Mutating an antibody Fv against a Rieske domain-containing protein

The target was a Rieske domain-containing protein, or possibly one domain of it: MGVRIAGKKDVPEGGCIAVDTPDGRAVALFNVAGQIYALDNTCPHAGGPLGEGYLEDKTVTCPWHGWSFDVTTGECQNNPDAAAQCLKTTVQGEDVLID

The starting antibody Fv, numbered sequentially along VH and along VL, was: VH: QVQLQQSGAELVKPGASVKLSCKASGYTSTSYWIYWVKQRPGQGLEWIGEIRMLNDKTNFNEKFKSKATLTVDKSSSTAYMQLSSLTSEDSAVYYCTRWPPHDYWGQGTLVTVSA VL: DIQMTQSPASLSVSVGETVTITCRASENIDDALAWYQQKQGKSPQLLVYAADFLADGVPSRFSGSGSGTQYSLKINSLQSEDFGSYYCQHNIGHVWTFGGGTKLEIK

The two are predicted to dock like this:
């Protein structure tokens, strides 16, 4: 069904990583209180890697220019007309899968 | 409260190496980057490179790629910069800084290279 | 590499005056520009990020503006604590460059 893109242990609680899917999509994974969330890794501001950002609670800040996003909704704090793209993932055993 | 505490001043001879430290405290996550900046006396700021505490990923200013080595110790929340083959051009204050989302700077470490 | 041309290199002004410092990039940097203040003997501090966003705790008399290749830092009604050096810095694609700096002195 879905494609494995990471192990659960690759995304420690309060941490985030950037991964590529086998078909070349760039995905940011976030662990918020044990739950895995995913965004398109490309920051809508200037393309910075959201999965390499600083995660605090459910807010990630892009490492390039400091725009911040709610990882559960994609909502941007800096520009109400911008949003990061939410992606659906599922956890199956030790695996994080994406459709 | 977030704090970056840098190691003390260094007086070293040309050709030696020195290892500077930057201890981070007050963080709840390892997802941050530590950035290193050089400032010679009376001069501007130069970016050396960056390292991510979570996964040791690094990026360098090409000018410093052969001069500086960046490492981290997650267990002590400490970043290190080793400067090799020191010359008088390396005499400077070296800052560590963390960003984003808020800017925090260490107090700076003075390195003096003297024959 | 992207070159950053910061001007003026120094400026002598009185308290209460309005100051504008400029930074020009050799190519479009997509608002990837920050401004830092450094007081004598102190570490730098961030004033502005992403061209026009004020960092936390920065007084509203500071403002950033610009786009593309042209950026400015404006200080309205200069205060005595605003002396020091100011640096622009770009960051796009992990290529970080500081401008040459502007030394702001009291007249």
């Amino acid at each position: 069904m879905g494609v494995r893109i990471a192990g659960k242990k690759d995304v420690p609680e309060g941490g985030c990583i950037a991964v590529d899917t086998p078909d070349g999509r760039a995905v940011a994974l976030f662990n918020v209180a044990g739950q895995i969330y995913a965004l398109d890794n490309t920051c809508p501001h200037a393309g910075g890697p959201l999965g390499e950002g600083y995660l605090e609670d459910k807010t990630v800040t892009c490492p390039w220019h400091g725009w911040s996003f709610d990882v559960t909704t994609g909502e941007c704090q800096n520009n109400p007309d911008a949003a990061a793209q939410c992606l659906k993932t599922t956890v199956q055993g030790e695996d994080v899968l994406i459709d | 409260q977030v704090q970056l505490q840098q190691s003390g001043a260094e007086l070293v001879k040309p050709g030696a190496s020195v290892k500077l430290s930057c201890k981070a405290s007050g963080y709840t996550s390892t997802s941050y980057w530590i950035y290193w900046v050089k400032q010679r006396p009376g001069q501007g700021l130069e970016w050396i490179g960056e390292i991510r505490m979570l996964n040791d990923k690094t990026n360098f200013n090409e000018k410093f790629k052969s001069k500086a080595t960046l490492t981290v110790d997650k267990s002590s929340s400490t970043a290190y910069m080793q400067l090799s083959s020191l010359t008088s051009e390396d005499s400077a204050v070296y800052y560590c800084t963390r960003w984003p989302p808020h800017d925090y700077w260490g107090q700076g470490t003075l390195v003096t290279v003297s024959a | 590499d992207i070159q950053m041309t910061q001007s003026p290199a120094s400026l002598s002004v009185s308290v209460g005056e309005t100051v504008t410092i400029t930074c020009r990039a050799s190519e479009n940097i997509d608002d990837a520009l920050a401004w830092y203040q450094q007081k004598q003997g102190k570490s730098p501090q961030l004033l502005v990020y992403a061209a026009d966003f004020l960092a936390d705790g920065v007084p509203s008399r500071f403002s950033g503006s610009g786009s593309g290749t042209q950026y400015s830092l404006k200080i309205n009604s200069l205060q005595s604590e605003d002396f020091g050096s100011y640096y622009c810095q770009h960051n796009i694609g992990h290529v970080w460059t500081f401008g040459g700096g502007t030394k702001l002195e009291i007249k």

All structures and changes in binding described here were computed by a model, and none was measured.

The first mutant, VH R52K, ranked far worse than the starting sequence. The arginine in CDR-H2 had rested against target E52 and hydrogen-bonded to the backbone of target C16, G51 and G53. Lysine formed a salt bridge with E52 but lost the bond to G53, and VH K57 lost its packing against E52. Keeping the positive charge was evidently not enough to keep the fit.

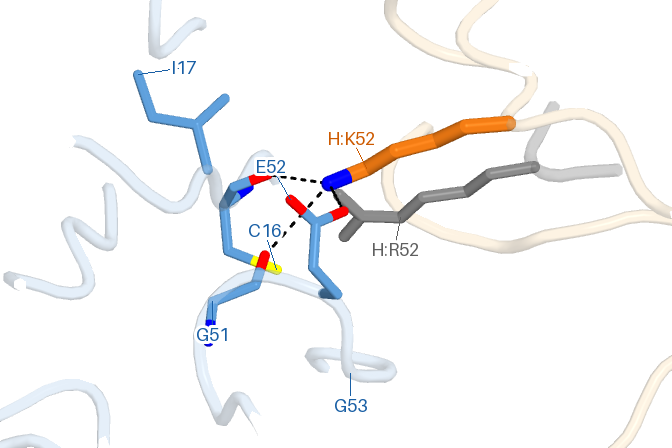
VH R52K is shown with target C16, I17 and G51 to G53, with the old side chain gray, the new one orange and the target residues blue. These views use one predicted model apiece and draw its polar contacts as dashes; the discussion ignores those that don't recur across predictions.

VH S31T, in CDR-H1, increased predicted affinity. Serine had lain against target Y54, whereas threonine met target G15 and C16 while keeping the hydrogen bond to the target L55 backbone. Nearby, VH S29 switched its hydrogen bond from the backbone of target G14 to that of L55. Threonine adds a methyl group without giving up the hydroxyl, which probably let it fill more space along this strand. The mutant became the parent sequence.

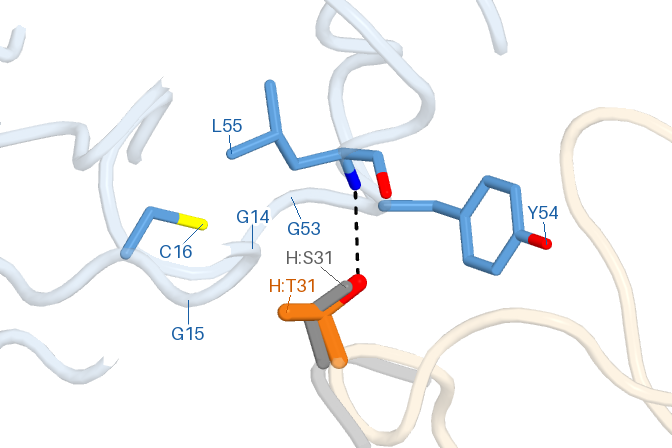
VH S31T is shown beside target G14 to C16 and G53 to L55.

On this new background, VH R52K lowered predicted affinity. This time lysine lay against target E52 and bonded to the backbone of E52 and G53, giving up arginine's links to target C16 and G51. Lysine had thus taken up different arrangements on the two backgrounds, and neither matched arginine's.

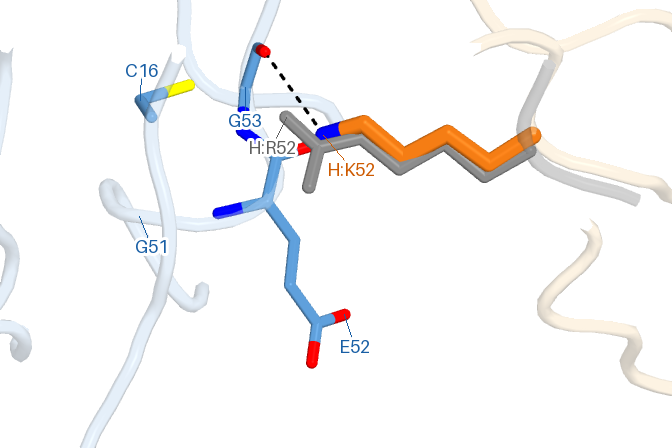
VH R52K appears with target C16, G51, E52 and G53.

VH S29T left predicted affinity about the same and was not kept. The CDR-H1 serine had contacted target Y54 and bonded to the L55 backbone, while threonine only grazed these residues and target G14. Since loosening them made little difference, the contacts at this position probably contributed little.

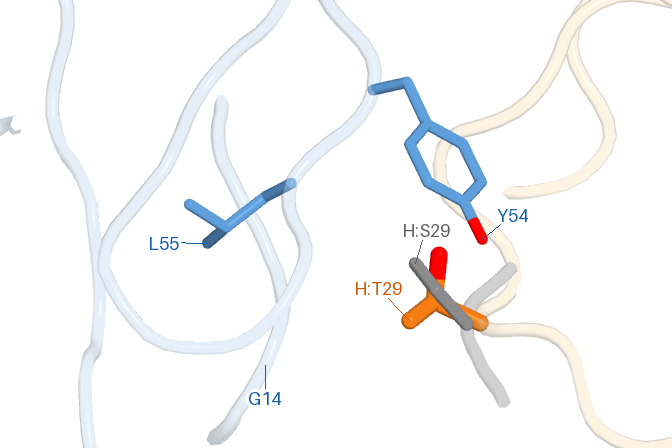
VH S29T is drawn near target G14, Y54 and L55.

The double mutant VH T31S + VL D30Y ranked worse than the parent sequence. Serine returned to target Y54 and gave up threonine's contacts with target G15 and C16. In CDR-L1, tyrosine kept the hydrogen bond to target H45, which came from the antibody backbone and needed no particular side chain. The earlier single mutation at VH 31 made the reversion a likely contributor, but the tyrosine's own effect remained unknown.

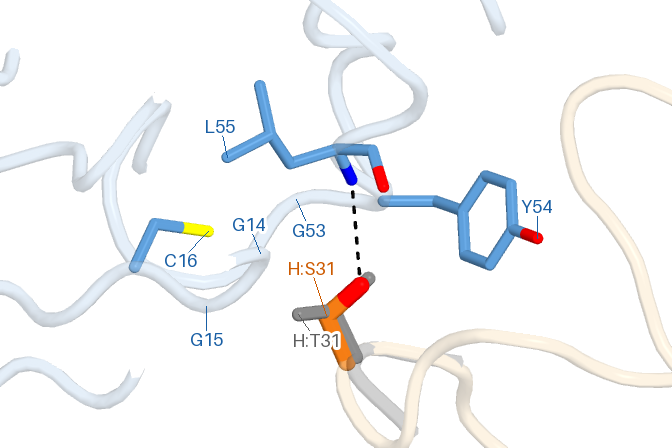
VH T31S is shown beside target G14 to C16 and G53 to L55.

VL A32G was computed to be favorable. This CDR-L1 alanine had sat against target H65, and glycine, lacking the methyl group, only brushed it. No new contact appeared to explain the gain, although glycine may have eased crowding or let the loop relax. The mutation joined VH S31T in the parent sequence.

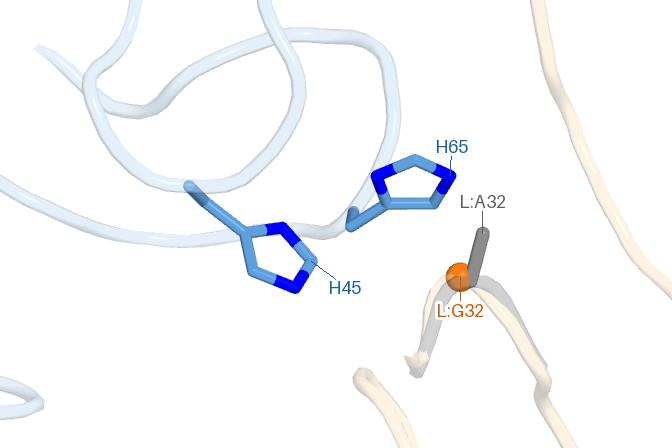
VL A32G appears with target H45 and H65.

Predicted affinity decreased with VH W33K. The CDR-H1 tryptophan had both covered target E52 and hydrogen-bonded to its backbone, and lysine replaced these contacts with a salt bridge. VL H94 also lost a hydrogen bond to E52, and new light-chain contacts with target P49 and H65 did not compensate. A broad, rigid ring carrying a hydrogen-bond donor seemed to suit this spot better than a flexible chain of complementary charge.

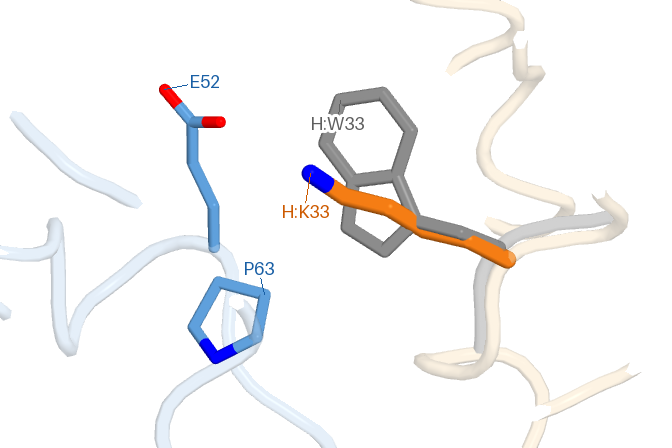
VH W33K is drawn with target E52 and P63.

VL D31E was predicted to be harmless, though no improvement. Both aspartate and the longer glutamate made only glancing contact with target H45, suggesting that this CDR-L1 position lay at the edge of the interface. The parent sequence stayed as it was.

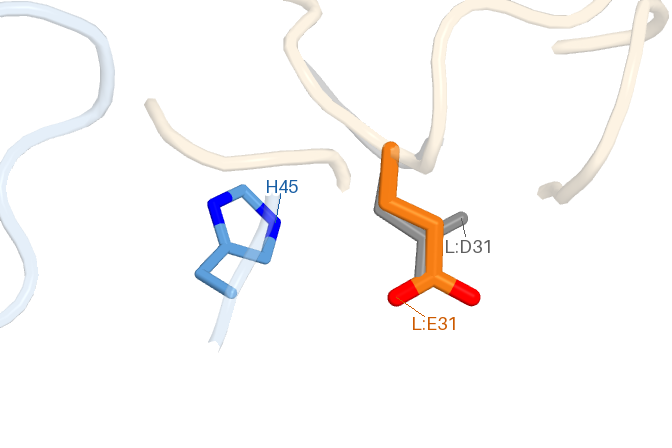
VL D31E is shown near target H45.

VH Y35P was predicted to be harmful. The tyrosine at the end of CDR-H1 had scarcely reached target P63, and proline made no consistent contact. More changed in CDR-H3, where VH P101 lost target Y54 and T61, VH P100 traded target G66 for Y54, and VH W99 picked up P63. The tyrosine may have supported that loop from behind, a job poorly suited to a small residue that also restricts the backbone.

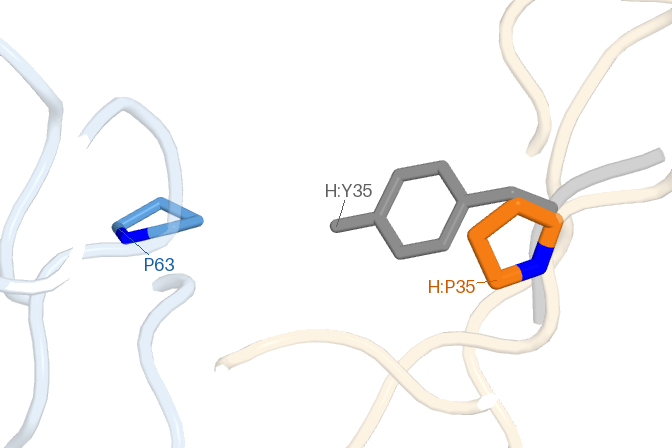
VH Y35P is shown near target P63.

With VH T31S + VH R52N, predicted affinity was lower. Serine kept only faint contacts around target C16 and G51 to Y54, while the short asparagine lost arginine's backbone hydrogen bonds and hardly reached target E52. Neighbors loosened too, as VH Y32 left target Y54 and VH S29 lost its bond to target L55. Shortening both side chains appeared to slacken this side of the interface, though their shares could not be separated.

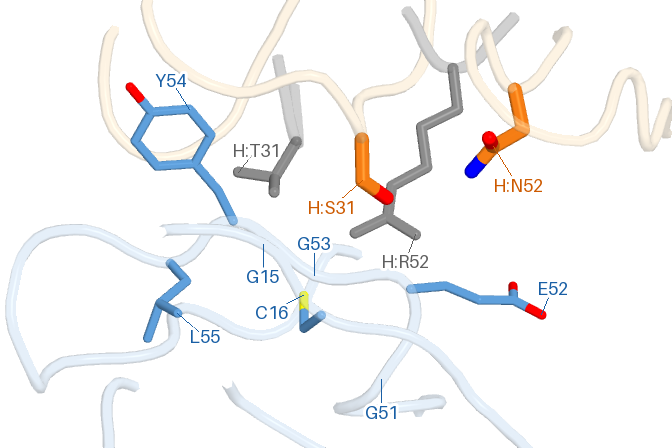
VH T31S + VH R52N is drawn with target G15, C16 and G51 to L55.

VL N91Y, in CDR-L3, was computed to be unfavorable. Tyrosine lay against target W64 as asparagine had, but the hydrogen bond from the antibody backbone to target H65 disappeared. The larger ring may have nudged the main chain out of position, which is how a side-chain mutation can cost a backbone contact.

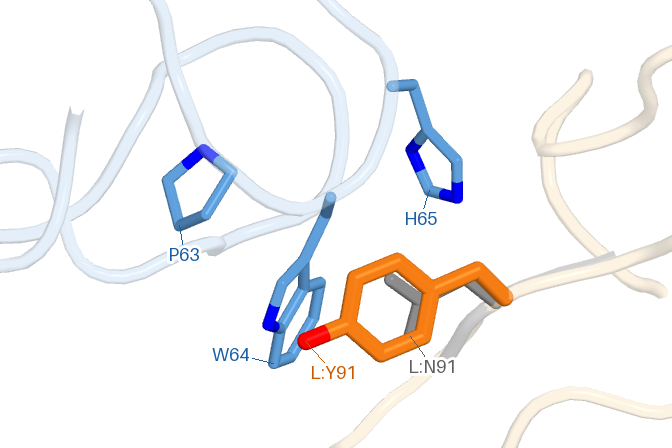
VL N91Y appears beside target P63, W64 and H65.

VH R52Y + VH P100F decreased predicted affinity sharply. Tyrosine stayed against target E52 and bonded to the G53 backbone, but not to C16 or G51. In CDR-H3, phenylalanine retained proline's contacts with target T61 and G66 and lost P63. VH S29 and T31 also lost their hydrogen bonds to target L55, so one or both bulky rings may have displaced the heavy-chain loops.

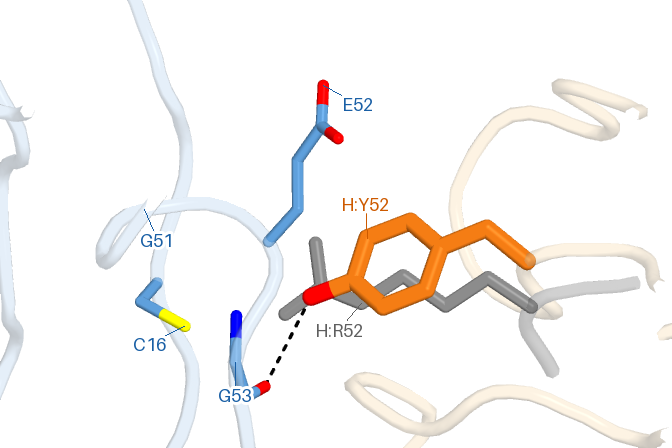
VH R52Y is shown with target C16 and G51 to G53.

VH L54W + VL G93A ranked far worse than the parent sequence. Each new side chain actually gained contact. In CDR-H2, tryptophan settled against target P12 where leucine had only skimmed target C16, and in CDR-L3, alanine met target W64 more fully than glycine had. However, VH S29 left target Y54, and both it and VH T31 lost their bonds to target L55. The local gains may have come at the expense of how CDR-H1 was seated.

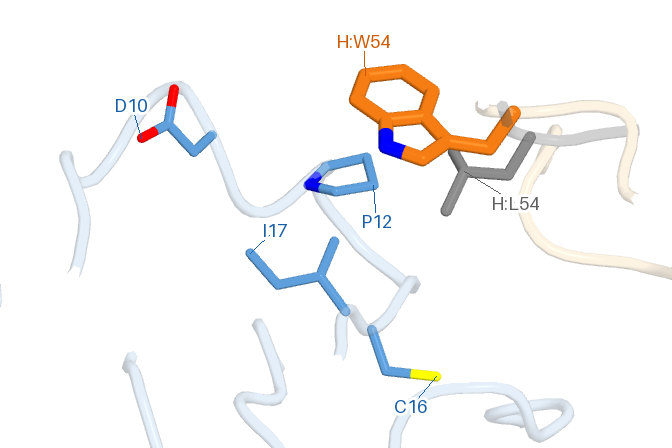
VH L54W is drawn near target D10, P12, C16 and I17.

Predicted affinity was higher with VH R52M + VL I92K. Methionine stayed against target E52 but made none of arginine's backbone hydrogen bonds. VH T31 gained a bond to the target C16 backbone while leaving G15, and VH S29 let go of target Y54 and L55. In CDR-L3, isoleucine had lightly touched target W64 and H65, and lysine had no lasting contact.

The arginine's hydrogen bonds were therefore dispensable, at least in this pairing. A flexible, uncharged chain may have fitted beside E52 with less cost for shedding water, but neither mutation was tried alone, so neither could take the credit. Both entered the parent sequence.

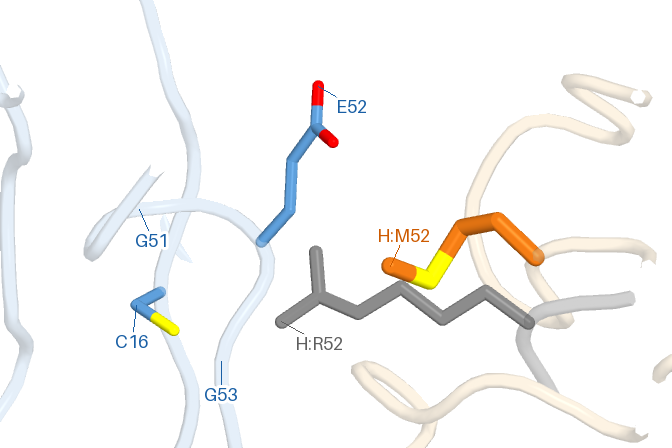
VH R52M is shown with target C16 and G51 to G53.

VH Y35E + VL N91R was computed to be strongly unfavorable. Glutamate lost tyrosine's slight contact with target P63. Arginine kept the backbone bond to target H65 and added hydrogen bonds to the backbone of target P63 and W64, but gave up asparagine's packing against W64, which VL W96 now touched. These contacts did not readily explain so large a drop. Burying new charges or removing the tyrosine's support could have contributed.

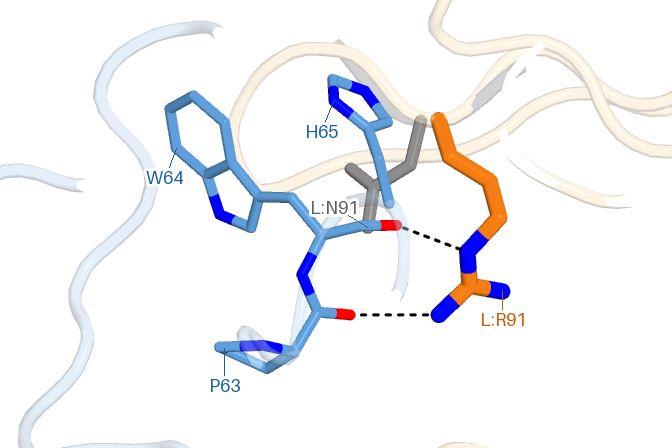
VL N91R appears beside target P63, W64 and H65.

VH L54D + VL G93A lowered predicted affinity. Leucine had made light contact with target P12, C16 and I17, a largely nonpolar patch, whereas aspartate only grazed C16. Alanine again leaned against target W64. A carboxylate may have been a poor match for that patch, but both mutants at VH 54 also carried VL G93A, so the loss of glycine could equally have been responsible.

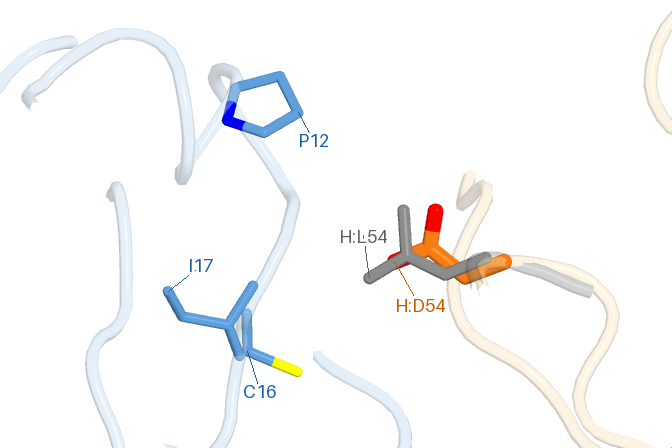
VH L54D is drawn near target P12, C16 and I17.

The best design overall carried VH S31T + VH R52M + VL A32G + VL I92K. It ranked far better than the starting sequence, and its interface was predicted with confidence. Its sequence was: VH: QVQLQQSGAELVKPGASVKLSCKASGYTSTTYWIYWVKQRPGQGLEWIGEIMMLNDKTNFNEKFKSKATLTVDKSSSTAYMQLSSLTSEDSAVYYCTRWPPHDYWGQGTLVTVSA VL: DIQMTQSPASLSVSVGETVTITCRASENIDDGLAWYQQKQGKSPQLLVYAADFLADGVPSRFSGSGSGTQYSLKINSLQSEDFGSYYCQHNKGHVWTFGGGTKLEIK

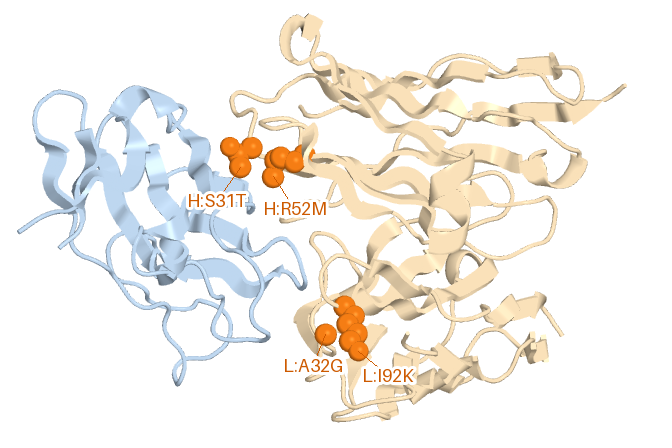
The final complex is shown with the target pale blue, the Fv pale orange and the side chains that differ from the start as orange spheres.

Taken together, the predictions favored a binder that held two neighboring patches of the target. Around target E52 and Y54, the glutamate was met by the ring of VH W33, the flexible chain of VH M52 and a salt bridge from VH K57, while VH Y27, Y32, R98 and P101 gathered around the tyrosine. Threonine was preferred to serine at VH 31, where it both contacted target C16 and bonded to its backbone. Along target T61 to G66, the interface rested on VH W99, P100 and P101 together with VL Y49, N91 and H94, and VL F53 reached target N78 nearby. Here the predictions preferred compact residues beside target W64 and H65, namely glycine at VL 32 and asparagine at VL 91.

The predictions disfavored lysine at VH 33 or VH 52, even when it formed a salt bridge, and bulky residues at VL 91. Every mutant that replaced VH Y35, VH P100, or VH L54 together with VL G93 also ranked worse, although most of that evidence came from paired mutations, as did the support for VH M52 alongside VL K92. Conservative changes at VH 29 and VL 31 made little difference. Overall, predicted affinity for this target seemed to depend more on side chains that fitted without disturbing neighboring loops than on added bulk, salt bridges or hydrogen bonds.